Minibinder substitutions against a DUF4253 domain-containing protein

The target is a DUF4253 domain-containing protein from the Terrabacteria group.

Target sequence: MREISDAQRLVLDLMRHGNFNQFDGDAVADDLMQHSDLWIACWFGDHSMPLRSLANLSLYGSIHGDSLYVLTTEENWESLVSLAESWEYDEIYAVFQNSDTVLLIAGDETYTTDPETKQELENSMGYALETLSEDLNIPALVLLQIWWD

Starting binder sequence: SQEEKLVPRAERAARRALRSNGYYGMTVRVELAEDGSFPIYISDRGRPVRVSDALMAEIRRAVRLTFALKPVQ

All structures and binding effects here are model predictions, and experiments might show something different.

Mutant 1. R9Q, R12Y and S20V came together in the binder's first helix. R9 had formed a salt bridge with target E91, R12 had packed against W147 and D149, and S20 had only grazed the loop from D46 to M49. The short version was that binding probably got worse, so the starting design remained the incumbent. The mutant could not be placed reliably on the target, leaving no contacts to interpret and no way to apportion blame.

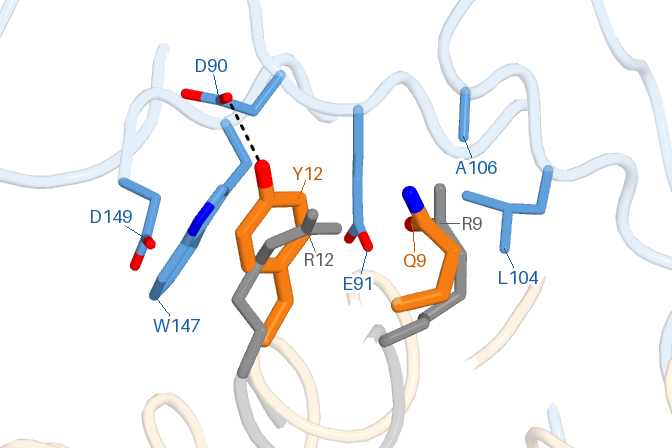
R12Y and R9Q near target D90, E91, W147 and D149, with old side chains in gray, new ones in orange and target residues in blue. In every panel, a dashed line is a polar contact in that particular model; the text counts only contacts that most of the models share.

Mutant 2. L65R replaced a leucine in the second helix that had rested against target D114. The mutant beat the incumbent on predicted affinity and took its place. R65 formed salt bridges with D114 and E120, while binder R61 gave up its own with E116 and E120. A positive side chain presumably suited this acidic patch better than a hydrocarbon did.

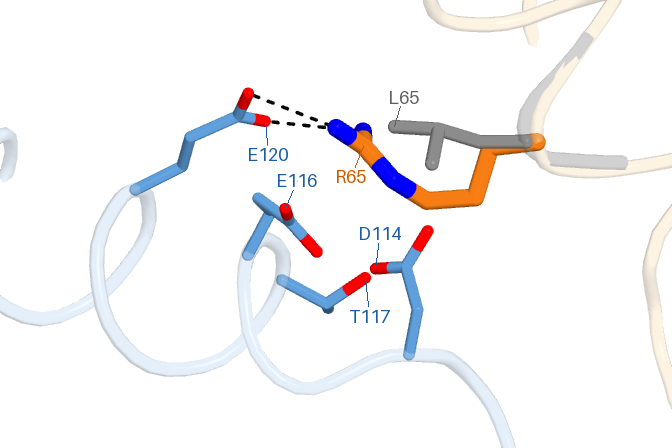
L65R with target D114, E116, T117 and E120.

Mutant 3. Q73E altered the binder's last residue, which had no stable contact with the target. The change seemed to do nothing for predicted binding and was dropped. E73 did not engage the target either, which probably explained the indifference, although binder R61 regained its salt bridge with E120.

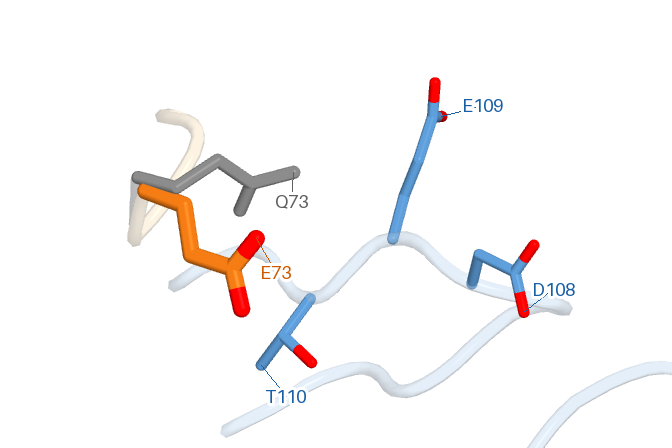
Q73E with target D108, E109 and T110.

Mutant 4. R65D reversed the charge of the arginine that paired with target D114 and E120. Computed binding was weaker, and R65 stayed. The aspartate sat close to D114, likely trading attraction for repulsion, and a renewed salt bridge from binder R61 to E120 did not make up the difference.

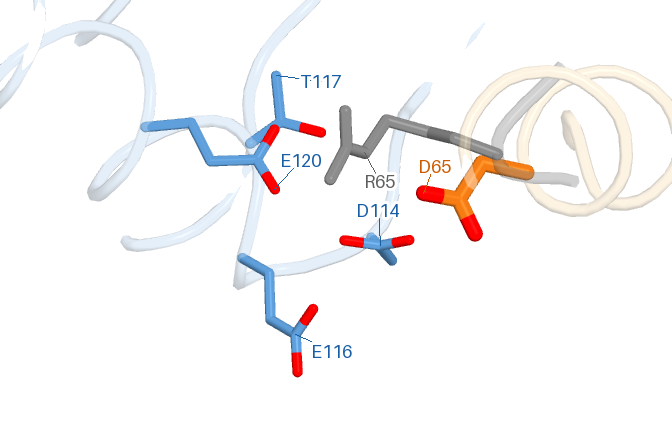
R65D with target D114, E116, T117 and E120.

Mutant 5. R9L removed the first-helix arginine that paired with target E91. It gave a large gain in predicted affinity and became the incumbent. L9 packed against A106 and Y111, and binder R12 picked up a salt bridge with D90. Position 9 apparently faced a surface where burying a nonpolar side chain was worth more than the original charge pair, and the new R12 contact may have added to the benefit.

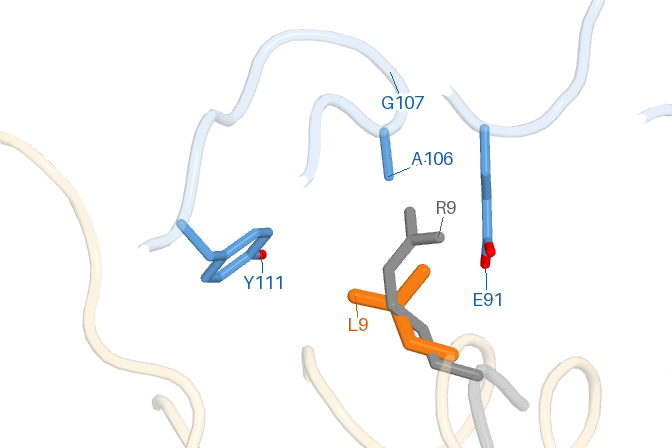
R9L with target E91, A106, G107 and Y111.

Mutant 6. L9M, R15L and R65S were combined. L9 had packed on target A106 and Y111, R15 had paired with D149, and R65 was by now bridging D114, E116 and E120. The modelled interaction lost a great deal of strength, and the incumbent stood. M9 kept the leucine's contacts and added L104, but L15 scarcely reached D149 and S65 offered only a hydrogen bond to D114. Binder R12 also lost D90 and settled against D149. The missing salt bridges were a plausible cause, though no single substitution could be held responsible.

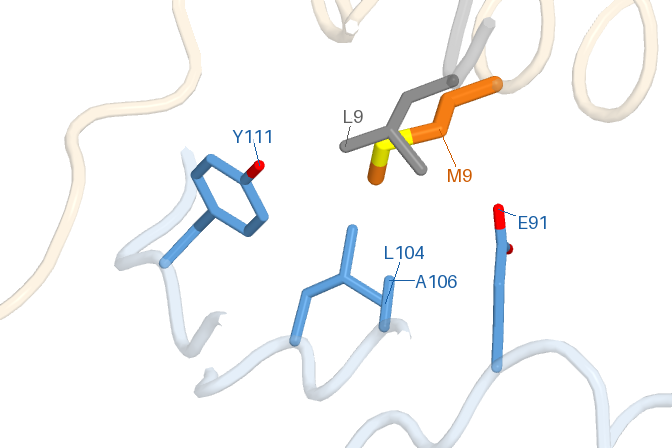
L9M with target E91, L104, A106 and Y111.

Mutant 7. R16N shortened a first-helix arginine that had paired with target E91, hydrogen-bonded to Y93 and lain against both Y93 and W147. In short, predicted binding was far worse, and R16 was kept. N16 retained only the packing on W147. Elsewhere, binder R19 stopped packing on D149, R12 began to, and Y24 found a hydrogen bond to target R52. Asparagine was probably too short and polar to cover the aromatic surface as the arginine had.

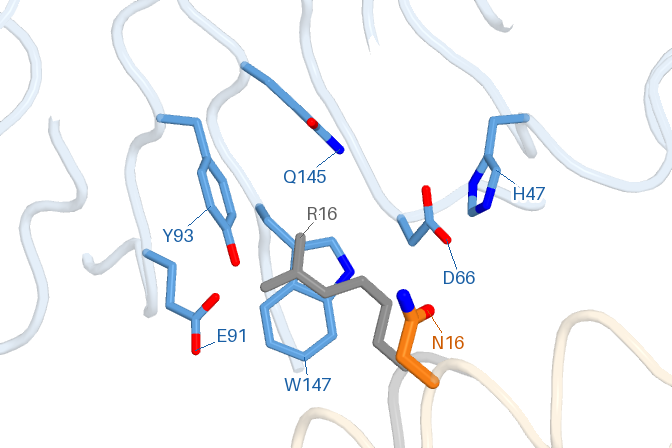
R16N with target E91, Y93 and W147 among the surrounding residues.

Mutant 8. Q2L changed a residue at the start of the first helix that only brushed target Y111. The mutant tied with the incumbent on predicted affinity and was set aside. L2 was just as marginal, so its greater hydrophobicity presumably had little surface to act on.

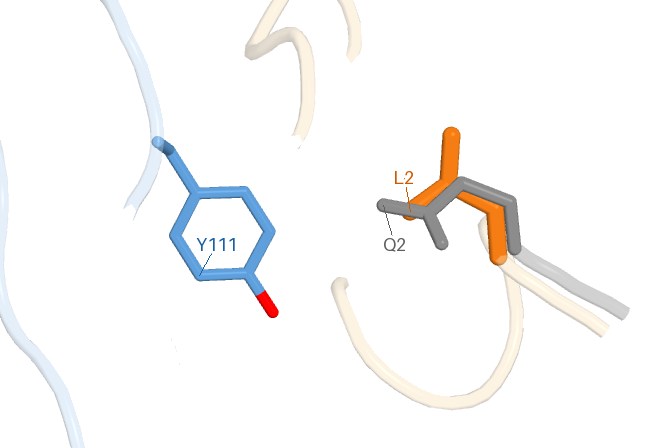
Q2L with target Y111.

Mutant 9. S20Q lengthened a first-helix serine that had made only glancing contact with target S48. The change appeared to make no difference to modelled binding, and the serine stayed. Residue 20 now had a hydrogen bond to S48 involving the backbone, but such a bond at the edge of an interface may do little more than replace one to water.

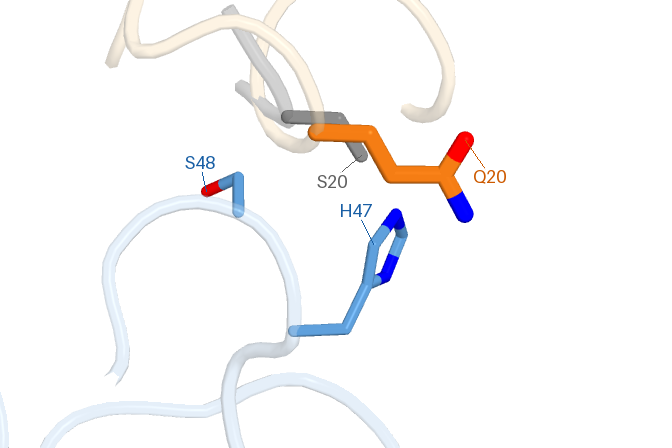
S20Q with target H47 and S48.

Mutant 10. K70L fell in the binder's C-terminal tail, where K70 had made a main-chain hydrogen bond with the backbone of target T112. Computed binding was essentially unaltered, and the incumbent was retained. L70 made the same bond, as one would expect of a contact that did not use the side chain.

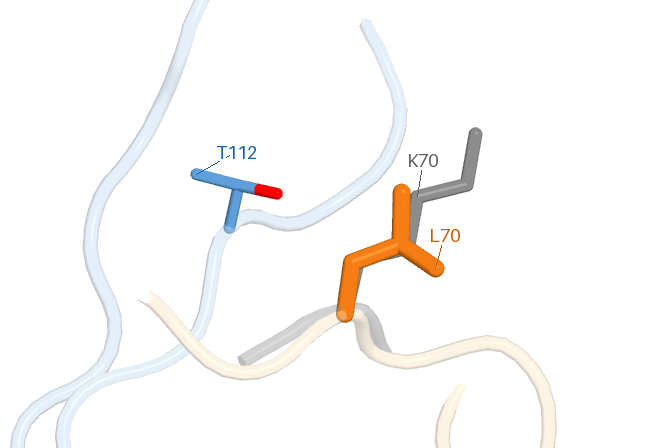
K70L with target T112.

Mutant 11. R16M replaced the arginine that engaged target E91, Y93 and W147. The result was parity in predicted affinity, so R16 remained. M16 lost the salt bridge and the hydrogen bond but still packed on both Y93 and W147. Set beside R16N, this suggested that much of the arginine's value lay in its long aliphatic stem, and that its charge was dispensable.

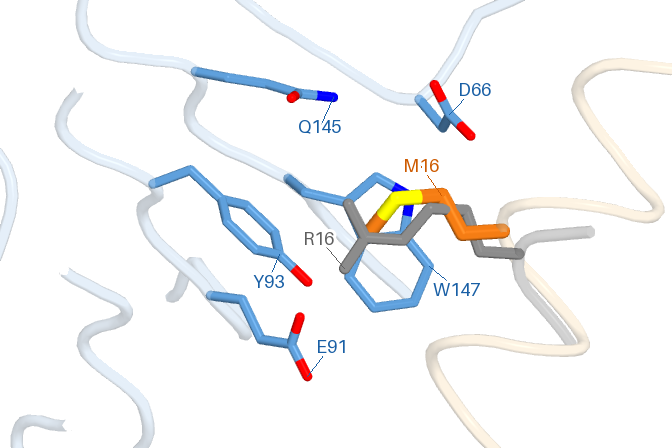
R16M with target E91, Y93 and W147 among the surrounding residues.

Mutant 12. L9M, R65A and P71A were made together. L9 had touched target A106 and Y111, R65 had bridged D114, E116 and E120, and P71 in the tail had packed on Y111. The predicted interaction was weaker than the incumbent's, and none of the substitutions was kept. A71 still met Y111, and M9 again added L104 while binder R12 exchanged its D90 salt bridge for packing on D149. A65 had no lasting contact with the target. That made R65A a natural suspect, but the other substitutions could have contributed.

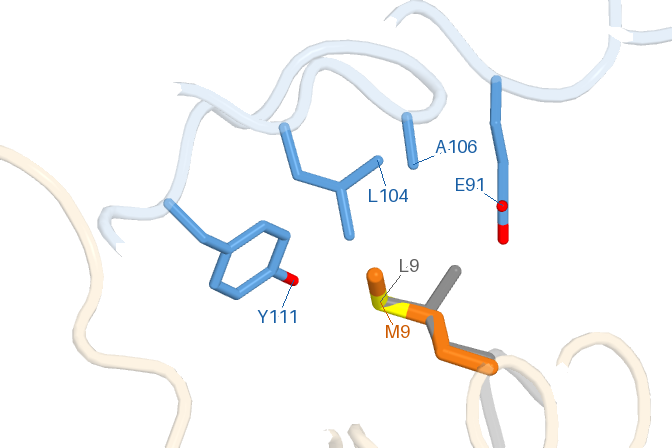
L9M with target E91, L104, A106 and Y111.

Mutant 13. L69K put a charge in the tail, where leucine had packed against target L104, Y111 and T113. The upshot was probably no change in binding, and L69 stayed. K69 preserved that packing, presumably through its methylene groups, and added a hydrogen bond to T113. Binder K5 and R61 gained salt bridges with E109 and E116, respectively, while R16 stopped packing on Y93 and R65 on D114. These gains and losses may have cancelled.

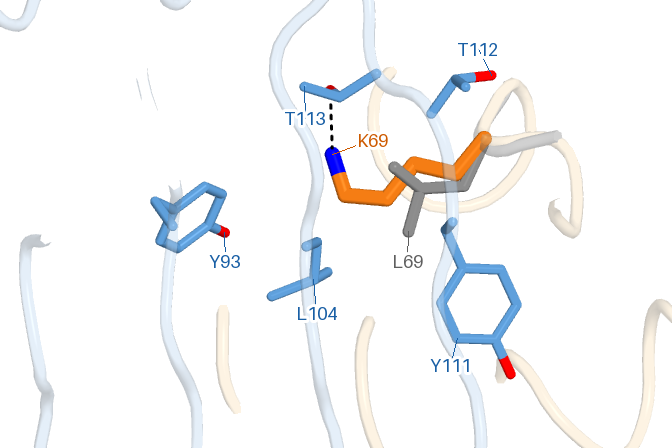
L69K with target L104, Y111 and T113 among the surrounding residues.

Mutant 14. S20K replaced the serine that lay just within reach of target S48. The mutant drew level with the incumbent on predicted affinity and was not adopted. K20 packed on S48 and made a backbone hydrogen bond with it. As with glutamine, extra contact with this loop seemed to be worth little.

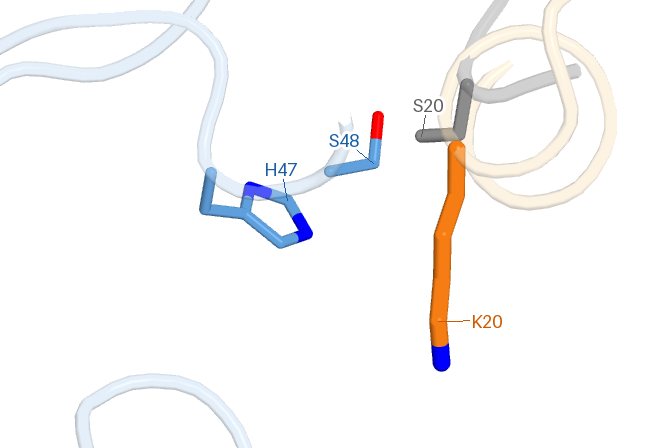
S20K with target H47 and S48.

Mutant 15. R16E put an acid in place of the arginine that paired with target E91 and lay across Y93 and W147. The change seemed to hurt modelled binding, and the incumbent held. E16 still packed on W147, but lost Y93 and brought its negative charge close to E91. Repulsion and poorer aromatic cover probably both counted, and a hydrogen bond from binder Y24 to target R52 did not compensate.

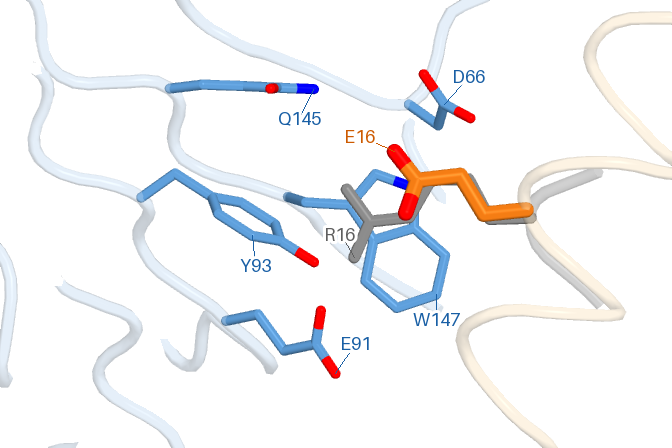
R16E with target E91, Y93 and W147 among the surrounding residues.

Mutant 16. L6I, L9S and L69K altered leucines that all touched target Y111, with L9 also contacting A106, and L69 contacting L104 and T113. Computed binding was weaker, so the leucines stayed. I6 and K69 preserved their packing, whereas S9 gave it up for a hydrogen bond to E91. The shifts around the interface resembled those of mutant 13, and binder R12 also lost D90. Since L69K alone had been neutral, L9S was the likeliest cause, although it was never separated from L6I.

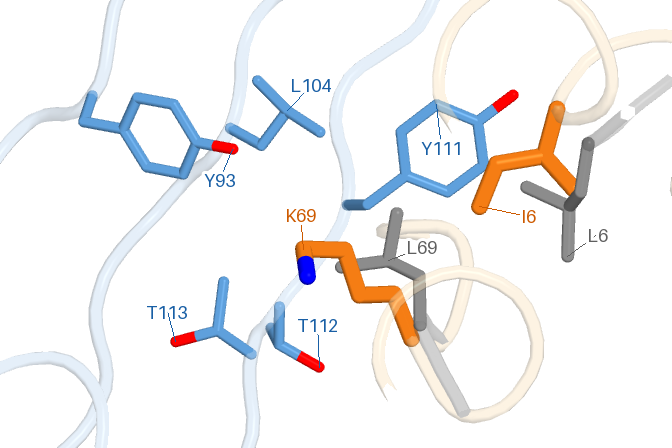
L69K and L6I with target L104, Y111 and T113 among the surrounding residues.

Mutant 17. L9F enlarged the leucine that sat against target A106 and Y111. It gave a loss in predicted affinity, and L9 was retained. F9 kept those contacts and reached L104, and binder K5 paired with E109. However, R12 lost its salt bridge with D90, as it had whenever L9 was replaced. The ring may have been too bulky to let the helix sit as before, in which case fit mattered more than added hydrophobic contact.

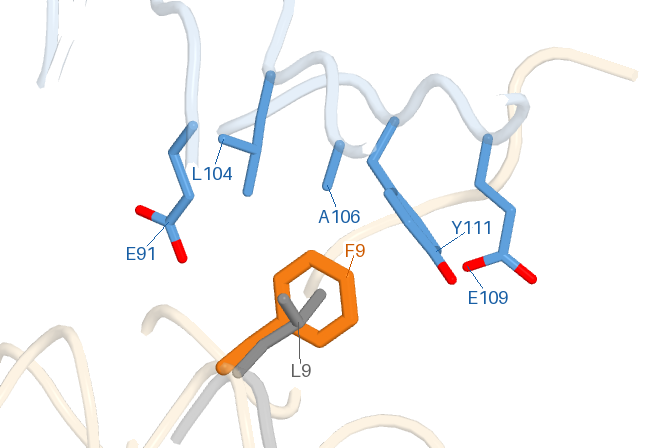
L9F with target E91, L104, A106, E109 and Y111.

Mutant 18. Q2L, I40V and R61K were combined. Q2 had skimmed target Y111, I40 in the binder's second strand had no persistent target contact, and R61 in the second helix had only just reached E120. The modelled interaction gained strength, and this mutant became the incumbent with all three substitutions. L2 and V40 were no more engaged than their predecessors, but K61 formed salt bridges with E116 and E120, and binder K5 paired with E109. With Q2L neutral alone, R61K was the most plausible contributor, though an indirect effect of I40V could not be excluded.

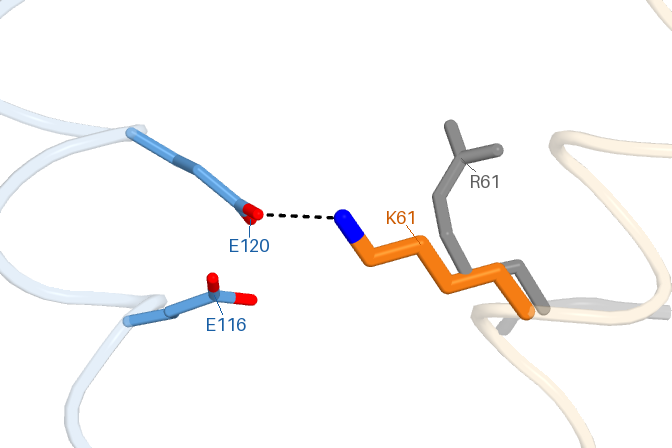
R61K with target E116 and E120.

Mutant 19. R16E was made again, now in the new incumbent, where R16 still engaged target E91, Y93 and W147. In brief, predicted binding was far worse, and the arginine stayed. This time E16 packed on H47 and W147 and hydrogen-bonded to H47, but lay near acidic D66, while binder Y24 again reached target R52. In both backgrounds, then, the glutamate left Y93 and met a like charge, which probably explained the losses. The contacts did not make clear why this one was larger.

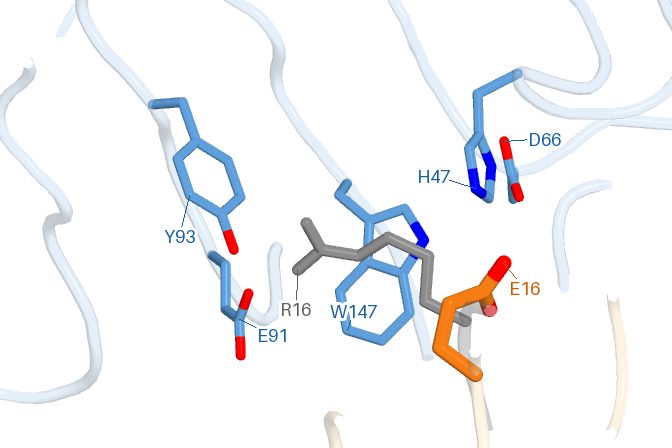
R16E with target H47, D66, E91, Y93 and W147.

The best design overall was mutant 18, which carried Q2L, R9L, I40V, R61K and L65R. Its interface was modelled with confidence, and it was predicted to bind far better than the starting design.

Final binder sequence: SLEEKLVPLAERAARRALRSNGYYGMTVRVELAEDGSFPVYISDRGRPVRVSDALMAEIRKAVRRTFALKPVQ

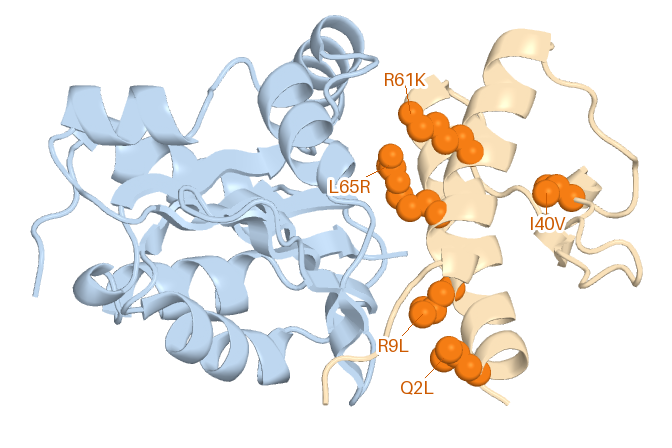
The final complex, with the target in pale blue, the binder in pale orange and side chains that differ from the start as orange spheres.

For this target, the predictions favored a binder that covered the nonpolar surfaces and set positive side chains against the surrounding acids. Leucine was the best residue tried at binder position 9, against target A106 and Y111, outperforming both arginine and phenylalanine. Position 16 needed a long side chain able to lie across Y93 and W147, with arginine and methionine serving about equally. In the second helix, the models preferred arginine at 65, facing D114, E116 and E120, and the best design placed lysine beside it at 61.

Binder K5 paired with target E109, R12 with D90 and E91, and R15 and R19 with D149, although none was tested alone. L6, L69, P71 and V72 gathered around target Y111, and the backbone at 70 and 72 bonded to T112 and T110. The single substitutions tried at 2, 20, 69, 70 and 73 made little predicted difference. What the predictions disfavored was an acid at 16 or 65, a short polar residue at 16, and a charged or bulky aromatic side chain at 9.